# Mutating an antibody Fv against DnaJ homolog subfamily B member 9

The target, DnaJ homolog subfamily B member 9: PHTTSPLLSRKDFYKILGVAPESNEDEIKKAYRKMALKFHPDKNSDADAEDKFKEIAEAYEILTDPKKRSIYDQFGEEGEK

The starting Fv, numbered sequentially along each chain: VH: EVQLVQSGAEVKKPGASVKVSCKASGYRFIFYYIYWVRQAPGQGLEWIGEIYPFDAATNFNEKFKSRATLTVDTSTSTAYLELSSLRSEDTAVYYCARGPRGGYWGQGTLVTVSS VL: DIQMTQSPSSLSASVGDRVTITCKASQNIDKYLAWFQQKPGKAPKGLIYSASSLHSGVPSRFSGSGSGTDFTLTISSLQPEDFATYYCQQSYSNSITFGQGTKVEIK

The two are predicted to dock like this:
Amino acid sequence: PHTTSPLLSRKDFYKILGVAPESNEDEIKKAYRKMALKFHPDKNSDADAEDKFKEIAEAYEILTDPKKRSIYDQFGEEGEK
Amino acid sequence: EVQLVQSGAEVKKPGASVKVSCKASGYRFIFYYIYWVRQAPGQGLEWIGEIYPFDAATNFNEKFKSRATLTVDTSTSTAYLELSSLRSEDTAVYYCARGPRGGYWGQGTLVTVSS
Amino acid sequence: DIQMTQSPSSLSASVGDRVTITCKASQNIDKYLAWFQQKPGKAPKGLIYSASSLHSGVPSRFSGSGSGTDFTLTISSLQPEDFATYYCQQSYSNSITFGQGTKVEIK
């Protein structure tokens, strides 16, 4: 009955960065640098690199701000507003 | 809007150092590379190096590696190029530019090296 | 270093002409090629990135093509404001290099 709820289609910032939900700020920073090296549009000319990089940067911003992260963990992407 | 505003023109003697600033605004400074490029009078563009403000990681044109230092101050969103042991052939307009893809450039800083 | 060679070094053309500038890389750079326009006394301005993608706000008369080692910038109908020097740039390696430039003069 709820195989396609809105919550199932939201971005998963932990998955975007390839880190566990319990990751600390330092682990999140290291994951960001690794993903940025791979997808940054200045270093990667693939058509989808810029979109992937924007997702990676957004994930970093949300997960390294304690207030935004707390809201995200509780309510998902929509609640972080 | 994205803006890169550079420090004013400099006149230096051979052997001195120069430090050019590039203040960025209109975007999240830490996420985008800052490139430094120079252009001697009547000449083409020459890449000096780049810095990633997130972690201050740098890459340099080998020609400049021993004399150029790139730094950032993320609290003021400002990038710096310092070039030491100046010679007359270092006379050029020095530009900072922001990625991605070189779409945004500072206005240039003329550095004149003369005895 | 990857050397970038532009042709021609300079050209004169009339308003309305189709202008073609080529850029050859000394090794395969895939599509890591950008084109810049520079007017006298001004900073360079990005026109094309990733060989063929137009920067926002760049007139559609500009187009880029190519991959690998041979690249072309085309201005389909030259306008008076297109008088400038054009540079190609590779970003395939960690050591970015520019072509020597092509000066376009309006007759």

All structures and binding outcomes here were computed, not measured.

## Heavy D to W at position 55, light S to Q at position 91

Heavy D55 rested against target R33, while light S91 had no steady contact. The predicted call was sharply reduced binding. The mutant had no reliable pose, perhaps because bulky tryptophan suited R33 less than an acid did. The starting design remained the parent.

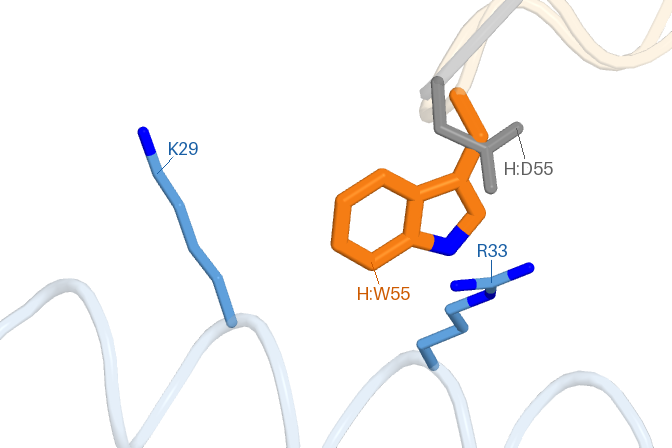
Heavy D55 (gray) to W (orange), with target K29 and R33 (blue). Only one of the repeated predictions is pictured each time, with dashes for its possible hydrogen bonds; the text counts only contacts that most of the models share.

## Heavy Y to A at position 33, light Y to R at position 32

Heavy Y33 lay against target H40, D42 and K43, and light Y32 against target N44 and S45. With both mutations made, predicted binding fell steeply, so neither was kept. No dependable pose emerged, possibly because this target loop lost both supporting rings.

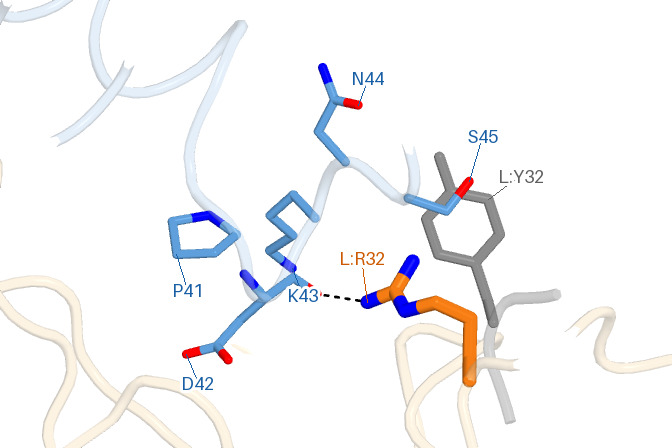
Light Y32 to R, with target P41 through S45.

## Heavy Y to F at position 33, R to H at position 101

Alongside heavy Y33 on that loop, heavy R101 touched target P41, made a backbone hydrogen bond to target D42 and formed a salt bridge with target E50. The mutant was predicted to bind less avidly and was dropped. The new residues preserved the loop contacts, but the salt bridge vanished and heavy F54 left target R33. Either loss, or the missing hydroxyl, could have mattered.

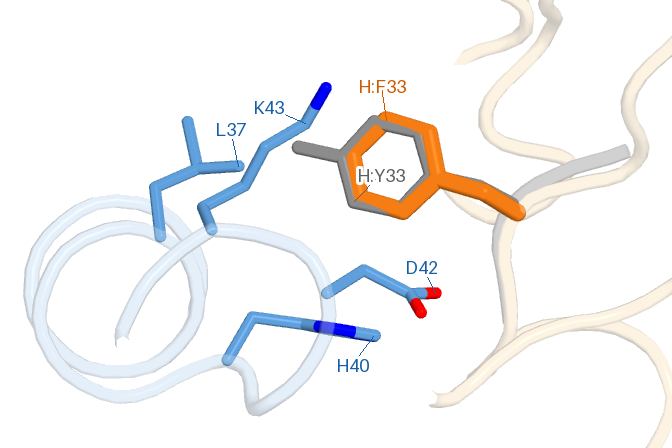
Heavy Y33 to F, with target L37, H40, D42 and K43.

## Heavy R to T at position 28, G to D at position 102

Heavy R28 formed a salt bridge with target E61, while heavy G102 had no steady partner. The computed expectation was stronger binding, and this mutant became the parent. Heavy T28 only grazed E61, and heavy D102 sat near the like-charged target D42, so the contacts did not explain the gain.

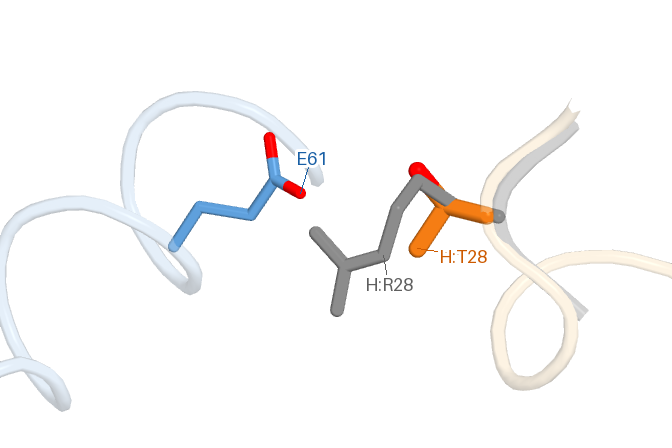
Heavy R28 to T, with target E61.

## Heavy Y to H at position 33, R to K at position 101

Heavy Y33 touched target H40, D42 and K43. Heavy R101 hydrogen-bonded to the target P41 backbone and paired with target E50. Predicted affinity was flagged as far lower, and the parent stayed. No pose was convincing. Lysine kept the charge, suggesting that arginine's branched tip, the tyrosine ring or both mattered.

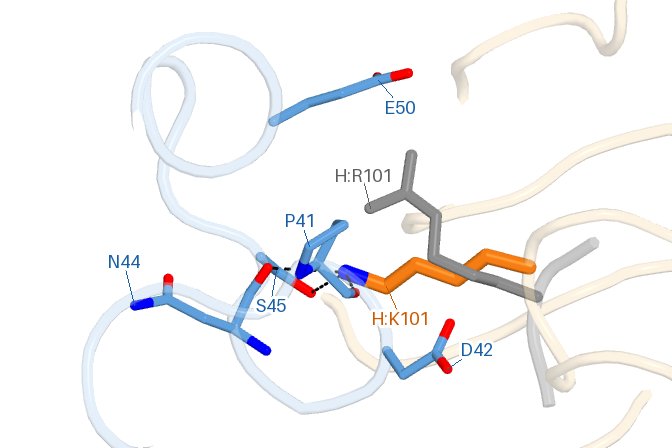
Heavy R101 to K, with target P41, D42 and E50.

## Light Y to D at position 32, S to N at position 93

Light Y32 leaned on target N44 and S45, hydrogen-bonding to the latter's backbone; light S93 had no lasting contact. Modeling suggested that the mutant gained affinity, and it became the parent. Light D32 hydrogen-bonded to S45, light N93 stayed free, and light N94 gained a hydrogen bond to target K43. Small polar groups may have suited this polar loop.

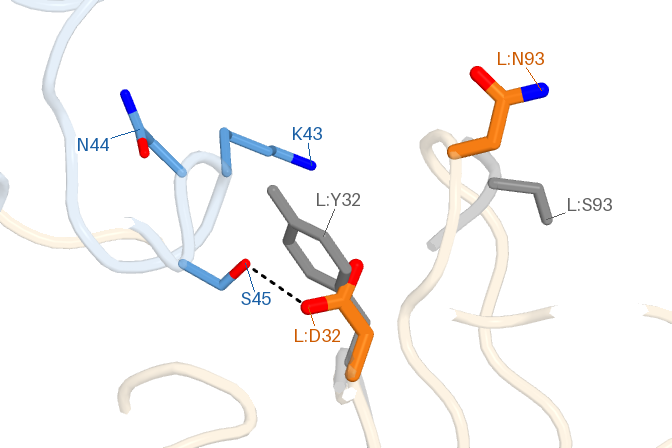
Light Y32 to D and S93 to N, with target K43, N44 and S45.

## Heavy Y to F at position 35, R to G at position 101

Heavy Y35 brushed target D42 and K43, while heavy R101 held target P41. The prediction called for greatly reduced binding, and the mutant was discarded. It found no clear pose, plausibly because both side chains lost their hydrogen-bonding groups and glycine loosened the antibody loop.

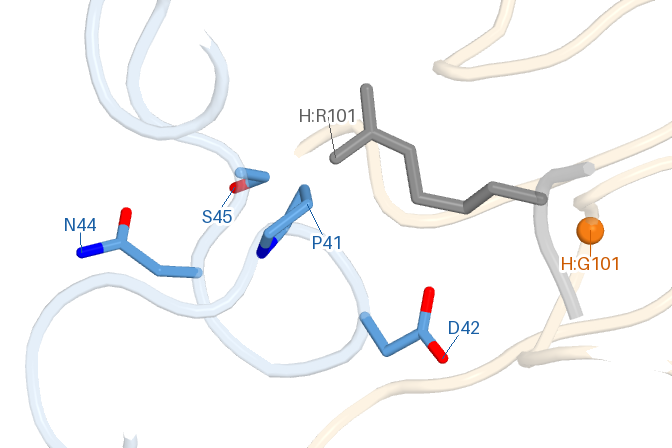
Heavy R101 to G, overlaid on the parent's pose, with target P41 and D42.

## Heavy T to D at position 28, F to W at position 54

Heavy T28 now hydrogen-bonded to target E61, and heavy F54 nestled among target K29, Y32, R33 and Y60. Making these mutations sent predicted binding far down, leaving the parent unchanged. Heavy W54 kept those neighbors and added a hydrogen bond to Y60. However, heavy D28 put negative charge beside E61, and heavy F31 lost contact with that glutamate, suggesting repulsion.

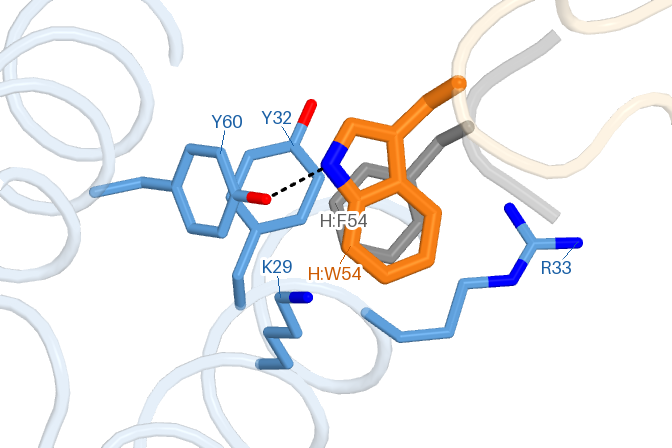
Heavy F54 to W, with target K29, Y32, R33 and Y60.

## Heavy F to G at position 31, R to Y at position 101

Heavy F31 sat among target Y32, F53, A57, Y60 and E61, and heavy R101 met target P41. By prediction, the mutant bound far less avidly, so it was set aside. Its placement was uncertain; glycine probably left a largely aromatic pocket empty.

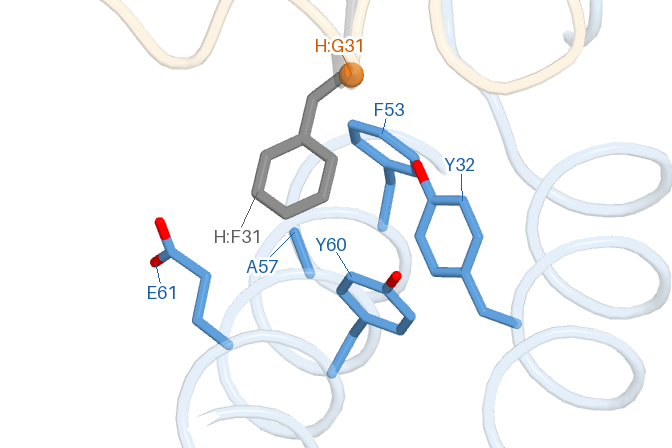
Heavy F31 to G, overlaid on the parent's pose, with target Y32, F53 and Y60.

## Heavy F to Y at positions 31 and 54

Both phenylalanines lay against the target's helices, sharing its Y32 and Y60. Binding was expected to weaken greatly, and the parent was retained. The Fv moved elsewhere: heavy Y31 hydrogen-bonded to target D12 and touched target Y14, K15 and P21, while heavy Y54 met K15. One or both hydroxyls may have fitted the original site poorly.

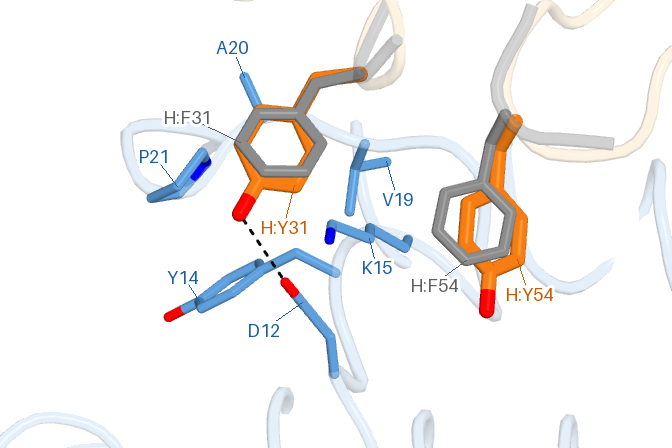
Heavy F31 and F54 to Y, with the parent overlaid on the new pose beside target D12, Y14, K15 and P21.

## Heavy F to Y at position 31, D to L at position 55

Heavy F31 filled the helical pocket, and heavy D55 adjoined target R33. The prediction flagged a large drop in affinity, and neither mutation was kept. No trustworthy pose remained. Tyrosine may have crowded the pocket, or R33 may have needed its acidic neighbor.

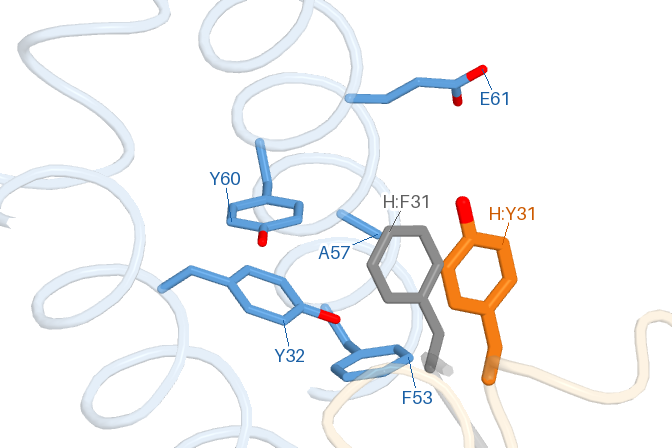
Heavy F31 to Y, with target Y32, F53, A57, Y60 and E61.

## Heavy Y to R at position 52, D to Q at position 55

Heavy Y52 hydrogen-bonded to target Y32 and touched target H40, while heavy D55 met target R33. Modeling suggested a large loss of affinity, so the parent stood. The pose was unresolved, perhaps because a more positive antibody loop faced a basic patch.

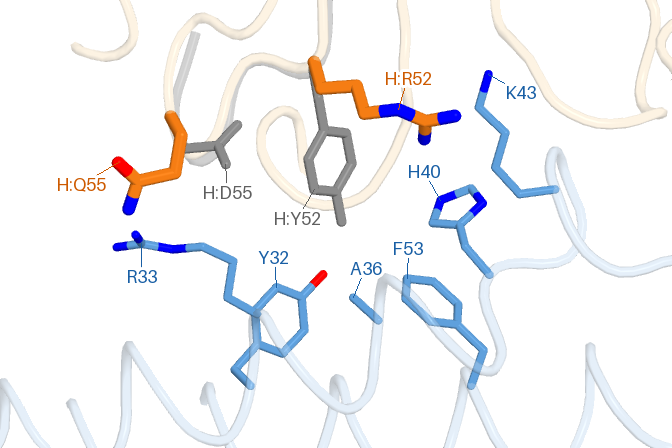
Heavy Y52 to R and D55 to Q, overlaid on the parent's pose, with target Y32, R33 and H40.

## Heavy F to L at position 54, P to E at position 100

Heavy F54 contacted target K29, Y32, R33 and Y60; heavy P100 no longer had a steady partner. The predicted verdict was much weaker binding, and the mutant was dropped. It lacked a reliable pose. Leucine may have covered the helices poorly, or losing proline may have reshaped the antibody loop.

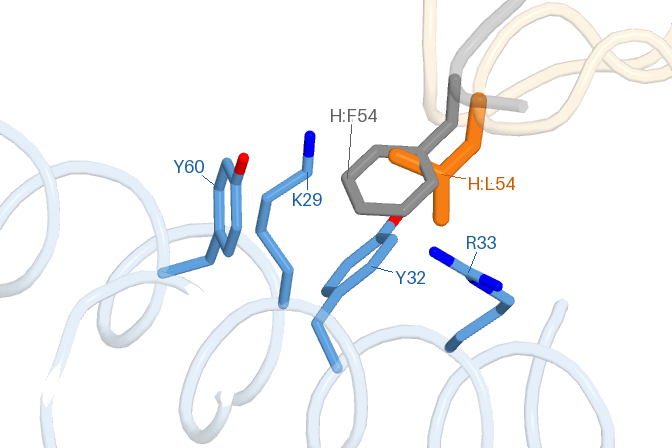
Heavy F54 to L, overlaid on the parent's pose, with target K29, Y32, R33 and Y60.

## Heavy Y to I at position 33, F to V at position 54

Heavy Y33 lay on the target's loop and heavy F54 on its helices. Once both were replaced, predicted binding dropped sharply, and the parent stayed. No clear pose formed, suggesting that branched side chains could not replace flat rings at one or both sites.

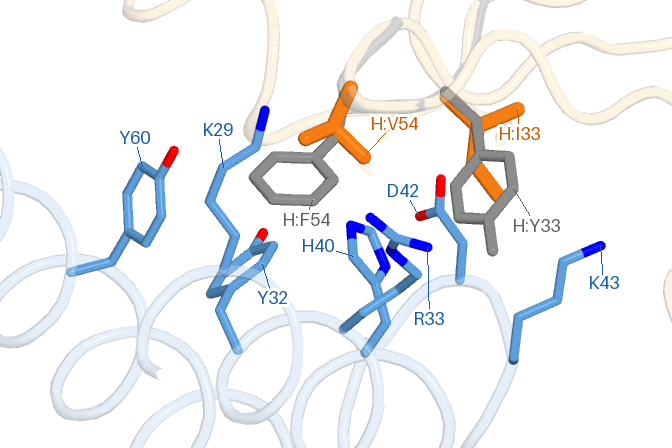
Heavy Y33 to I and F54 to V, overlaid on the parent's pose, with target Y32, H40, K43 and Y60.

## Heavy Y to S at position 33, Y to V at position 35

Heavy Y33 pressed against target H40, D42 and K43, and heavy Y35 skimmed the last two. The mutant was expected to bind much less avidly and was discarded. It could not be placed reliably; the short side chains probably left the target's loop unsupported.

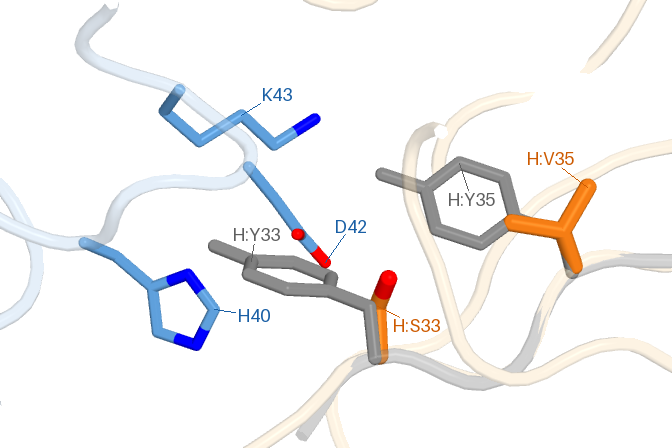
Heavy Y33 to S and Y35 to V, overlaid on the parent's pose, with target H40, D42 and K43.

## Heavy T to H at position 28, F to H at position 31

Heavy T28 hydrogen-bonded to target E61, while heavy F31 filled the pocket and made a backbone hydrogen bond to target H40. The computed estimate was stronger binding, and both mutations were kept. Heavy H28 rested on E61, and heavy H31 retained the phenylalanine's contacts while adding hydrogen bonds to target Y32 and E61. Heavy I30 also reached target Y60, heavy Y52 met target A36, and heavy Y35 hydrogen-bonded to target D42. A compact polar ring likely suited the pocket's polar groups, although neither mutation was tested alone.

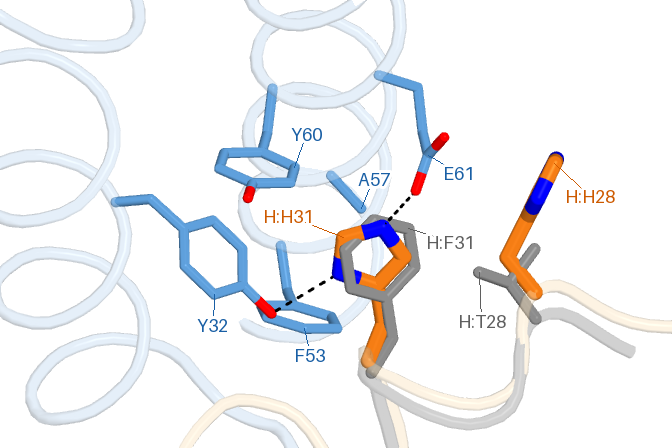
Heavy T28 to H and F31 to H, with target Y32, F53, A57, Y60 and E61.

## What the predictions favored

That mutant was the best design, predicted to bind far better than the start: VH: EVQLVQSGAEVKKPGASVKVSCKASGYHFIHYYIYWVRQAPGQGLEWIGEIYPFDAATNFNEKFKSRATLTVDTSTSTAYLELSSLRSEDTAVYYCARGPRDGYWGQGTLVTVSS VL: DIQMTQSPSSLSASVGDRVTITCKASQNIDKDLAWFQQKPGKAPKGLIYSASSLHSGVPSRFSGSGSGTDFTLTISSLQPEDFATYYCQQSYNNSITFGQGTKVEIK

It carried heavy H28, H31 and D102, plus light D32 and N93.

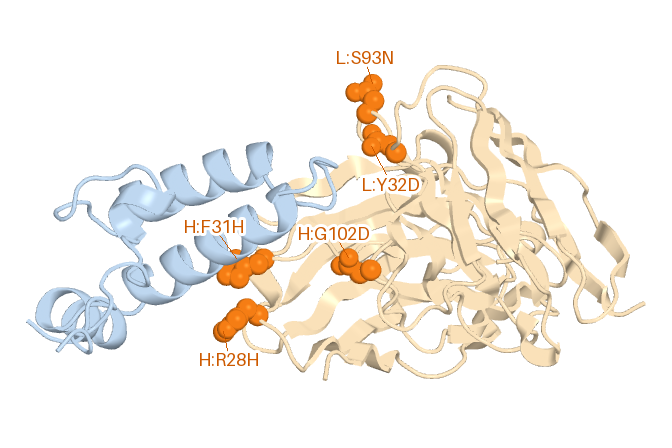
The final complex, with the target pale blue, the Fv pale orange and its mutated side chains as orange spheres.

Because mutations came in pairs, each position's preference remained an inference. Against the target's helices, the predictions favored rings: H or F at heavy 31, Y at heavy 52 and F at heavy 54, with acidic heavy D55 facing target R33. Along the target's H40 to S45 loop, they favored aromatic heavy Y33 and hydrogen bonds from heavy Y35, heavy R101, light D32 and light N94. Heavy E50, never mutated, paired with target K43.

The predictions argued against trading these heavy-chain rings for small or aliphatic side chains, placing tyrosine at heavy 31, replacing heavy D55 or R101, or setting an acid at heavy 28 beside target E61.